# Fitting an antibody to the strands of desulfoferrodoxin

An arginine stood out from one strand of bacterial desulfoferrodoxin, offering a binder both a positive charge to pair with and a long side chain to lie against. Around it, strands and loops carried a mix of acids, histidines and lysines. This was the target site for an antibody Fv, which was varied one mutation at a time. Every structure and outcome here was computed, and nothing was measured.

Target: MADVKFWRCNHCGNLFYTIVDGGVTPQCCGEPMELLVADSVDAATEKHVPSIAWDGNHIEVNVGSVDHPMTPEHLIEWVALVADNGDVTIKHLTPEDAPHVRFCGKNLEHGTVYAYCNLHGLWKAEVSK

Starting antibody: VH: QVQLQESGPGLVKPSETLSLTCTVSGFLIEDDLWHWVRQAPGKGLEWLGVINHKAHTAYNTPFTSRLTISVDTSKNQFSLKLSSVTAADTAVYYCARFDNDTLDHWGQGTLVTVSS VL: EIVLTQSPDFQSVTPKEKVTITCRASQSVGDDLHWYQQKPDQSPKLLIKHATELESGIPSRFSGSGSGTDFTLTINSLEAEDAATYYCQQSDEYPFTFGQGTKLEIK

In silico complex, binder last:
């Protein structure tokens, strides 16, 4: 089980992911946090769904098949690789970066890549060796 | 056998755009990742950026506003444009293939001089 | 970005001696550290991949060691043709970076 949950406080912007899911909704700023559901926002999929390719033992990720904007007002803030074994690797991006990251995939059999857009939420694609 | 060859003007005026093309033979562009690296006279190697066959790129931070790398899979070529050049951009420019985490094949390099 | 610092910057060496060049990364790069040789007026040439793996066609007097942040290139018995500049390079994350180079000259 490696179905990691991402939670956001819409008041302060705190964003957490679960290490162990106890089944209750976390609270922040006196209110329940929002569970981010990947691919749930009506926005351009070709700019948000991660495009994945292997290069040797590394995973090349571009967000998306067409480059997402990278401005201070509209960017991909981070990309995460969640392996089926529960290992999580997160790469943070700034407006100075292209929407392109790489991950080590030496021991990866299957996982999920998540990309987070500050305006359009969470998006995902599966990765397998 | 894989060969990479840089081509383009060797002299560029300040404030203009440096434009180079790398022609690849022996391999198809779609099989690998393709990089540009430069070396100012008497200095070390400086990584510029990378492109794949889907035109996804990453650039070295100082160049994000001036650098464009592009690919033409039908000609088995990839290209570099560096805008608003100064004397600091005078360098030997190399194209290289990236396969299995390494830059395992390099072109001969081409000197581009920016003359004020 | 990941800064690679090589030591020494320059070394004048006698043939047949053992030469050691170090590369230190500002953060762990695992084994995603590679070594290149560049002779005067030539393109760089891959020597060692993934810190320790000798590239095909490279003489066995070259070897590499290390992982994480500290890496070493060794030339066990220097030959005259090994006079060159040596660079380490990381491929763990973008932007890729090179060390500043180590120049070896023959005494």
């Amino acid at each position: 089980m490696a179905d990691v949950k991402f939670w956001r406080c819409n008041h302060c912007g705190n964003l957490f992911y679960t290490i162990v899911d106890g089944g209750v909704t976390p609270q922040c700023c006196g209110e329940p946090m929002e569970l981010l559901v990947a691919d749930s926002v009506d926005a351009a999929t070709e700019k948000h769904v991660p495009s994945i390719a292997w290069d040797g033992n590394h995973i090349e990720v571009n967000v998306g098949s067409v480059d997402h904007p990278m401005t201070p007002e509209h960017l991909i803030e981070w990309v995460a690789l969640v392996a089926d074994n529960g290992d999580v690797t997160i790469k943070h991006l700034t407006p100075e970066d292209a929407p392109h990251v790489r991950f080590c995939g030496k021991n990866l059999e299957h996982g999920t890549v998540y990309a987070y857009c500050n305006l359009h939420g969470l998006w995902k694609a599966e990765v397998s060796k | 056998q894989v060969q990479l060859q840089e081509s383009g003007p060797g002299l560029v005026k300040p404030s203009e755009t440096l434009s180079l093309t790398c022609t690849v033979s022996g391999f198809l562009i779609e099989d690998d990742l393709w990089h540009w690296v430069r070396q100012a006279p008497g200095k070390g190697l400086e990584w510029l950026g990378v492109i794949n066959h889907k035109a996804h790129t990453a650039y070295n931070t100082p160049f994000t506003s001036r650098l464009t790398i592009s690919v033409d899979t039908s000609k088995n070529q990839f290209s570099l444009k560096l805008s608003s050049v100064t004397a600091a951009d005078t360098a030997v420019y190399y194209c290289a293939r990236f396969d299995n985490d390494t830059l395992d094949h390099w072109g001969q390099g081409t000197l581009v001089t920016v003359s004020s | 970005e990941i800064v690679l610092t090589q030591s020494p910057d320059f070394q004048s060496v006698t043939p047949k001696e053992k030469v050691t060049i170090t590369c230190r990364a500002s953060q762990s790069v695992g084994d995603d550290l590679h070594w290149y040789q560049q002779k005067p007026d030539q393109s760089p040439k891959l020597l060692i991949k993934h810190a320790t793996e000798l590239e095909s066609g490279i003489p066995s007097r070259f070897s590499g060691s290390g992982s994480g942040t500290d890496f070493t290139l060794t030339i066990n018995s220097l030959e005259a043709e090994d006079a060159a500049t040596y660079y380490c390079q990381q491929s763990d994350e973008y932007p890729f970076t090179f060390g500043q180079g180590t120049k070896l000259e023959i005494k």

Residues are numbered sequentially along each chain, without an antibody numbering scheme. In the starting model, that arginine, target Arg102, formed a salt bridge with heavy-chain Asp101 and touched the rings of heavy-chain Phe98 and light-chain Tyr94 and Phe96.

## 1. Heavy-chain D99H

With D99H in place, predicted binding was stronger than for the starting antibody. Asp99, in CDR-H3, had held its negative charge close to that of target Asp55, whereas histidine only grazed that residue. Relief of repulsion was the likely benefit, especially as heavy-chain Asp101 also sat clear of the target acid in this model. Heavy-chain Ala58 lost its contact with target His100, but the mutation was carried forward.

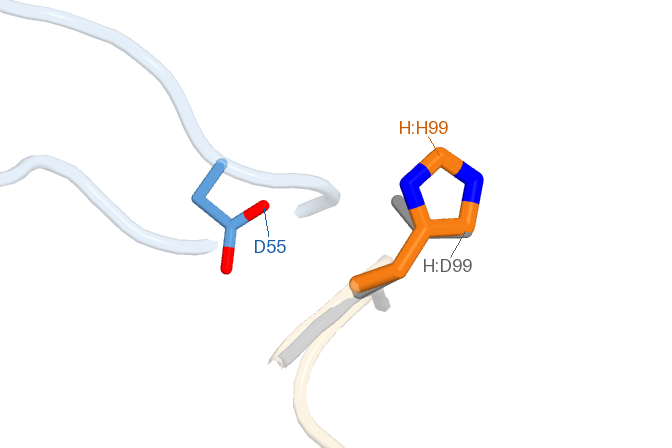
Heavy-chain D99H beside target Asp55, with the old side chain in gray, the new one in orange and the target in blue. In every panel, a dashed line is a polar contact in that particular model; a bond that most other predictions lack is treated as absent in the text.

## 2. Heavy-chain L33H

A quick look at L33H suggested that it badly hurt predicted binding. Leu33, in CDR-H1, had rested against target Glu60. With histidine there, the antibody could not be placed reliably, leaving no new contacts to interpret. A flat, polar ring may have fitted poorly into a space suited to a branched hydrocarbon. Leucine stayed.

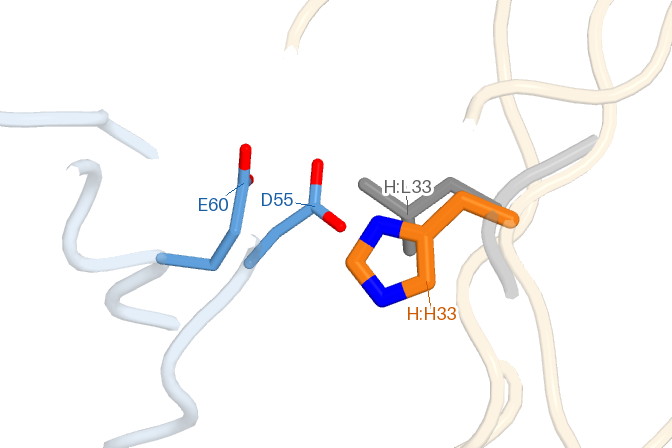
Heavy-chain L33H, laid onto the earlier design's pose, with target Asp55 and Glu60.

## 3. Heavy-chain T57S

As I read the prediction, T57S was a gain for binding. Thr57, in CDR-H2, had only brushed target Asp67, Ala98 and His100, and serine made similarly faint contact with target Asn62, Ala98 and His100. These contacts did not explain the gain, although shedding a methyl group may have let the loop settle more comfortably. Serine joined the best design so far.

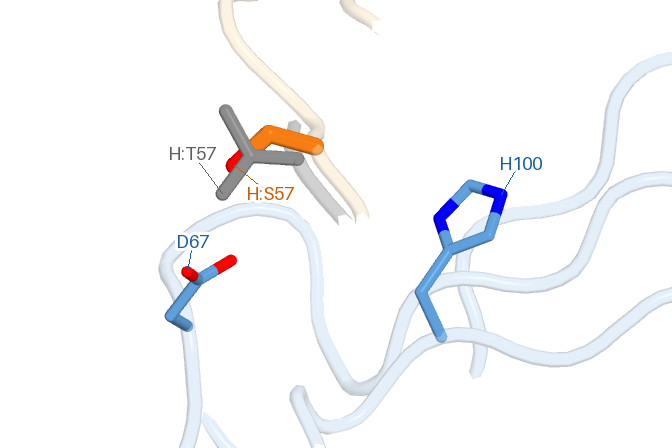
Heavy-chain T57S with target Asp67 and His100.

## 4. Heavy-chain H56T

Bearing H56T, the antibody was predicted to bind far less strongly than the best design so far. His56, in CDR-H2, had lain against target Asn62 and formed a hydrogen bond to the backbone of target Ser65. The mutant gave no dependable complex. Threonine can form hydrogen bonds too, but it was probably too short to span the same gap, and histidine was retained.

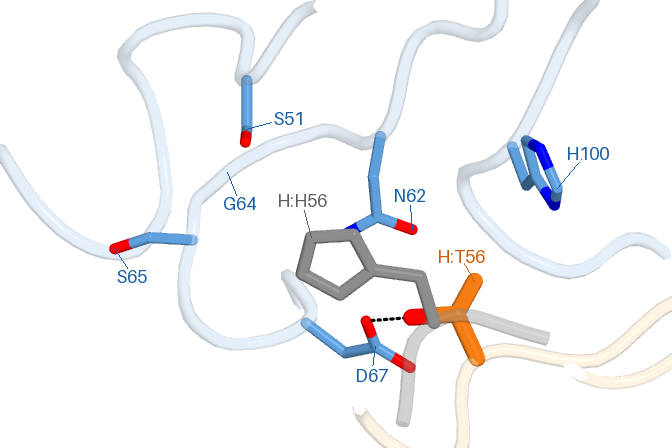
Heavy-chain H56T among target Ser51, Asn62, Gly64, Ser65, Asp67 and His100.

## 5. Light-chain F96Y

After F96Y, the antibody showed a large loss in computed affinity relative to the best design so far. Phe96, in CDR-L3, had pressed against target Arg102, and adding a single hydroxyl left the binding arrangement uncertain. A hydroxyl inside an interface needs both room and a hydrogen-bond partner, and this one may have lacked one or the other. The mutation was dropped.

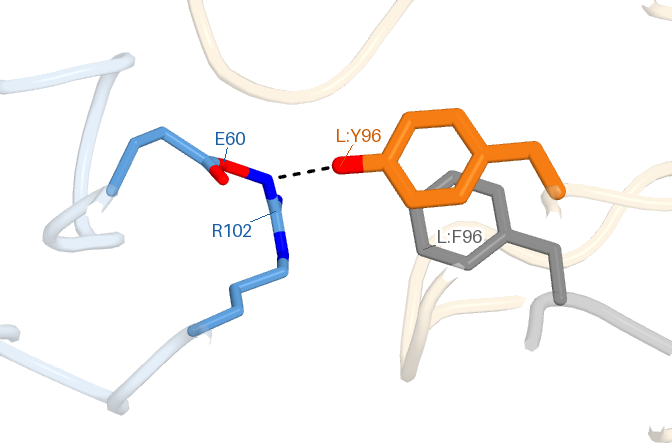
Light-chain F96Y with target Glu60 and Arg102.

## 6. Heavy-chain D101Y

For D101Y, the computed call was far worse binding. Asp101, in CDR-H3, had formed the salt bridge with target Arg102, while once again lying near the like charge of target Asp55. Tyrosine removed the charge behind both interactions, and no trustworthy placement emerged. The attraction was plausibly worth more than the repulsion cost, though the ring's bulk could also have mattered. Aspartate remained.

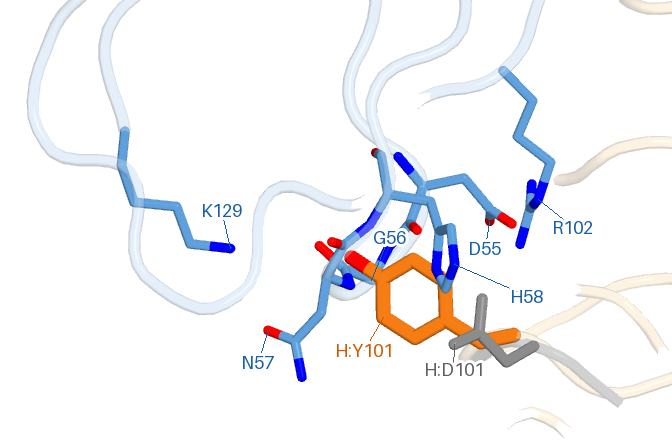
Heavy-chain D101Y, laid onto the earlier design's pose, with target Asp55, Gly56, Asn57, His58, Arg102 and Lys129.

## 7. Heavy-chain S57A

With S57A in place, modelled binding was about the same as for the best design so far. Alanine kept serine's glancing contacts with target Ala98 and His100 and lost the one with target Asn62. Since alanine is serine without its hydroxyl, that group appeared to contribute little at this spot in CDR-H2. With nothing gained, serine stayed.

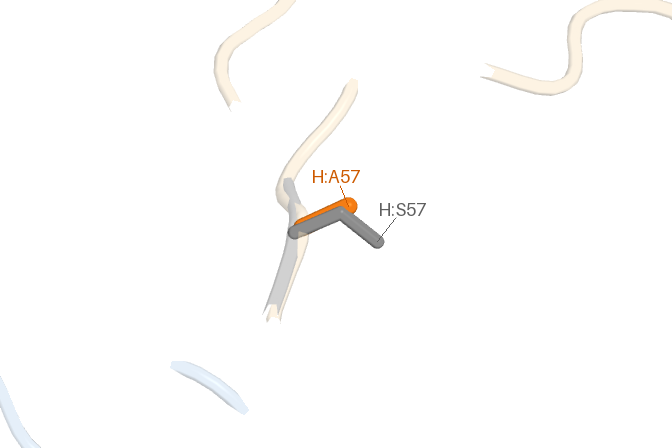
Heavy-chain S57A, with no target residue close enough to be drawn.

## 8. Light-chain S91Y

On a quick pass, S91Y seemed to help predicted binding. Ser91, in CDR-L3, had formed a hydrogen bond to target Arg102 through its backbone, leaving the side chain free to change. Tyrosine preserved that bond and added packing against target His58.

CDR-H3 gained contacts as well. The backbone of heavy-chain Asn100 formed a hydrogen bond to target Asp55, while heavy-chain Asp101 settled against target Gly56 and bonded to the backbone of target Asn57. The ring may therefore have both filled a gap and helped seat the neighboring loop. It was carried forward.

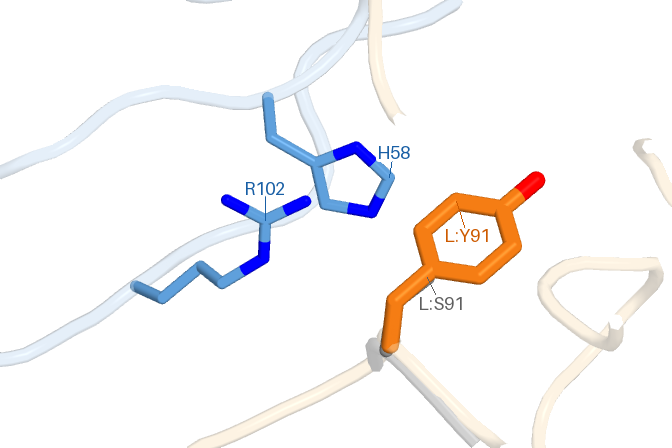
Light-chain S91Y with target His58 and Arg102.

## 9. Heavy-chain H56T

The way I saw it, H56T, now tried alongside light-chain Tyr91, was again a large loss for predicted binding. His56 had been touching target Asn62 and Ser65 and bonding to the latter's backbone, and threonine once more yielded no reliable complex. The added contacts around the CDR3 loops apparently could not make up for losing this grip in CDR-H2. Histidine was kept.

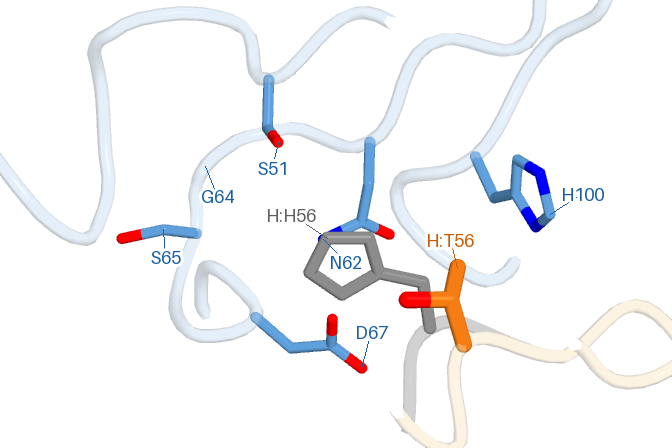
Heavy-chain H56T with target Ser51, Asn62, Gly64, Ser65, Asp67 and His100.

## 10. Heavy-chain F98W

Bearing F98W, the antibody was expected to bind less strongly than the best design so far. Phe98, in CDR-H3, had leaned on target Asp55 and Arg102, and tryptophan traded that packing for a hydrogen bond to the aspartate. Nearby, heavy-chain Asn100 lost its backbone bond to target Asp55, and heavy-chain Asp101 lost contact with target Gly56. The larger ring probably nudged the loop out of position, costing more than its new bond repaid. It was set aside.

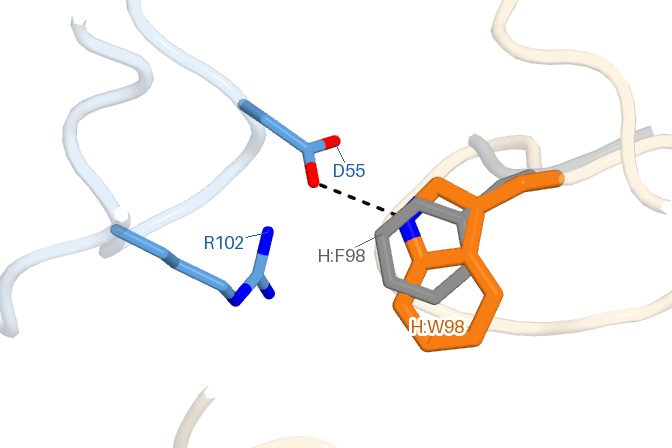
Heavy-chain F98W with target Asp55 and Arg102.

## 11. Heavy-chain D101G

After D101G, predicted affinity fell far below that of the best design so far. Besides its salt bridge to target Arg102, Asp101 had by now been nestling against target Gly56 and His58, with hydrogen bonds to that histidine and to the backbone of target Asn57. The mutant had no well-defined position on the target. Glycine adds no bulk, so the missing interactions, perhaps with a floppier loop, were the likely cause. Aspartate stayed.

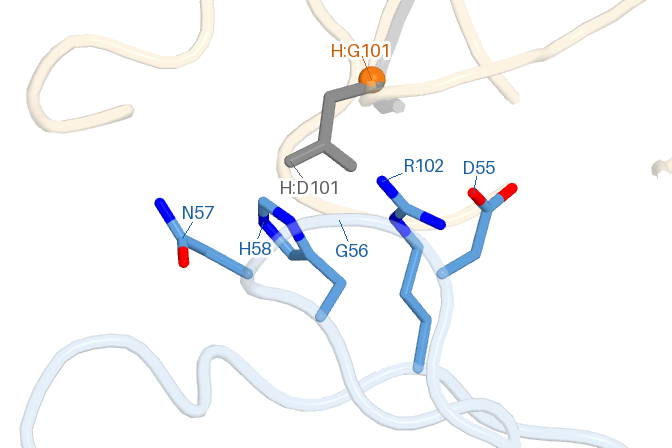
Heavy-chain D101G, laid onto the earlier design's pose, with target Asp55, Gly56, Asn57, His58 and Arg102.

## 12. Heavy-chain H56L

The call on H56L was far worse predicted binding. Leucine is closer to histidine in size than threonine is, but its side chain could not supply the hydrogen bond to the backbone of target Ser65. The modelled complex was too uncertain to show whether packing against target Asn62 and Ser65 survived. Taken with threonine, this suggested that the position needed reach and polarity together, and histidine remained.

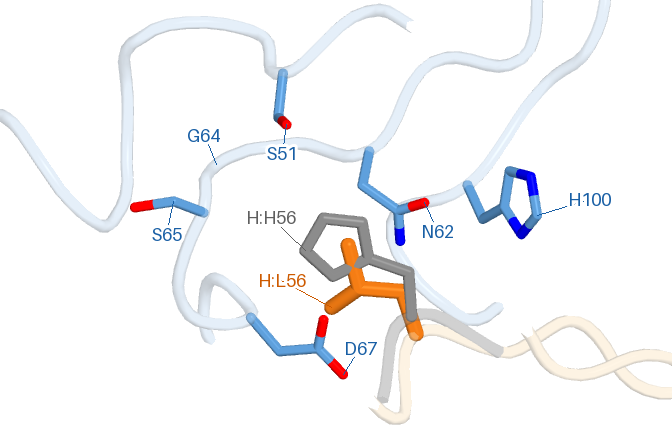
Heavy-chain H56L among target Ser51, Asn62, Gly64, Ser65, Asp67 and His100.

## 13. Heavy-chain F98L

With F98L in place, computed binding was stronger than for the best design so far. Leucine kept phenylalanine's contact with target Asp55 and gave up the one with target Arg102. Meanwhile, the backbone of heavy-chain Asp101 gained a hydrogen bond to target Asp55. Leucine ranked above phenylalanine, and phenylalanine above tryptophan, suggesting that less bulk let the CDR-H3 backbone approach the target acid. The mutation was carried forward.

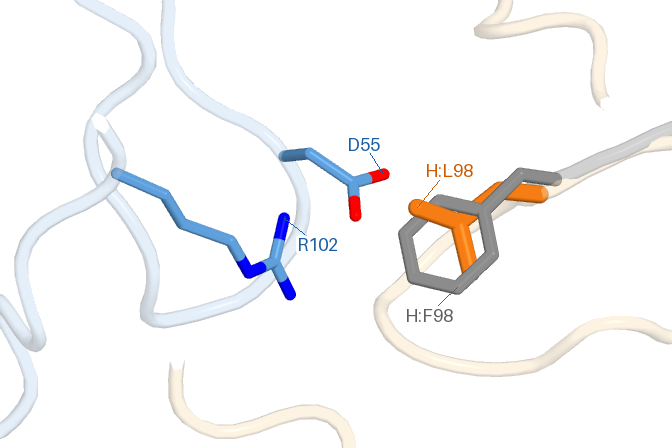
Heavy-chain F98L with target Asp55 and Arg102.

## 14. Heavy-chain S57W

At a quick reading, S57W seemed to hurt modelled binding. Where serine had only skimmed the surface, tryptophan formed a hydrogen bond to target Asp67 and lay against target Ala98. However, heavy-chain Thr64, in the framework, lost its contact with target Glu96. With serine and alanine about level, and threonine and tryptophan both behind serine, small size appeared to matter more here than direct contact. Serine was retained.

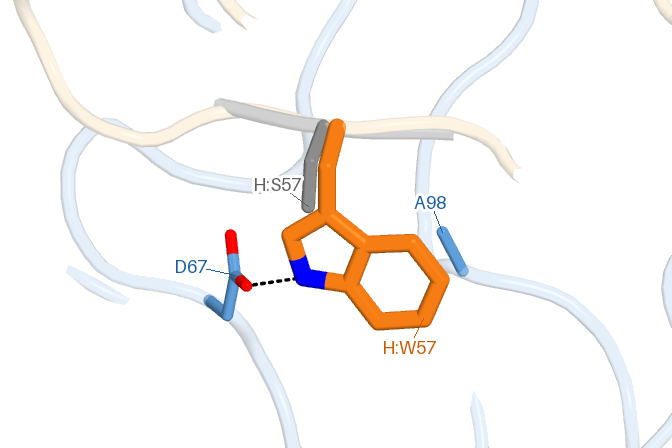
Heavy-chain S57W with target Asp67 and Ala98.

## 15. Heavy-chain D101K

To my eye, D101K was a severe loss for predicted binding. Aspartate had tied CDR-H3 to the target's stretch from Asp55 to His58 and to its Arg102, whereas the lysine mutant could not be positioned with any certainty. A positive charge might have suited target Asp55, but it removed the salt bridge and probably repelled the arginine. Tyrosine, glycine and lysine all pointed to a need for the short acid, which stayed.

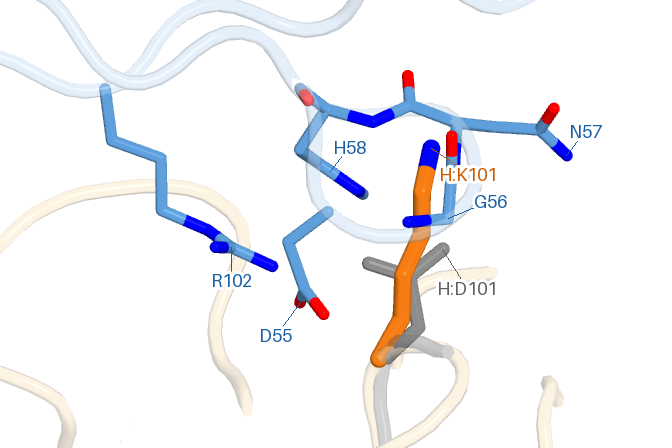
Heavy-chain D101K, laid onto the earlier design's pose, with target Asp55, Gly56, Asn57, His58 and Arg102.

## The resulting antibody

The best design overall combined heavy-chain T57S, F98L and D99H with light-chain S91Y. It was predicted to bind far better than the starting antibody, and its interface was modelled with confidence.

Final antibody: VH: QVQLQESGPGLVKPSETLSLTCTVSGFLIEDDLWHWVRQAPGKGLEWLGVINHKAHSAYNTPFTSRLTISVDTSKNQFSLKLSSVTAADTAVYYCARLHNDTLDHWGQGTLVTVSS VL: EIVLTQSPDFQSVTPKEKVTITCRASQSVGDDLHWYQQKPDQSPKLLIKHATELESGIPSRFSGSGSGTDFTLTINSLEAEDAATYYCQQYDEYPFTFGQGTKLEIK

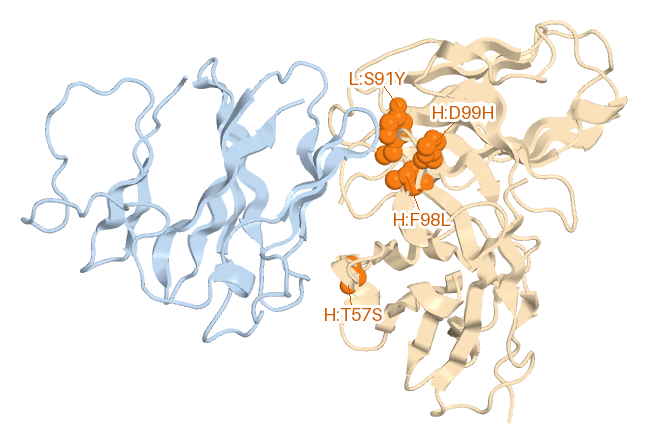
The whole final complex, with the target in pale blue, the antibody in pale orange and the side chains that differ from the start as orange spheres.

## What this target wanted

The predictions favored aspartate at heavy-chain 101, paired with target Arg102, and histidine at heavy-chain 56, reaching the backbone of target Ser65. They preferred nonpolar packing from heavy-chain Leu33 and light-chain Phe96, and a tyrosine at light-chain 91 against target His58. Near target Asp55, they favored a medium-sized leucine at heavy-chain 98 and histidine over an acid at heavy-chain 99. Heavy-chain 57 did best when small, as serine or alanine.

Light-chain Tyr94 also lay across target Glu60, His100 and Arg102, and light-chain Asp31 and Glu93 paired with target Lys106 and Lys91, respectively. These were never mutated, so their importance went untested.

The changes to avoid, by these predictions, were replacing heavy-chain Asp101 or His56, adding polarity at heavy-chain 33 or light-chain 96, and putting tryptophan at heavy-chain 57 or 98, where a new hydrogen bond came with lost contacts elsewhere.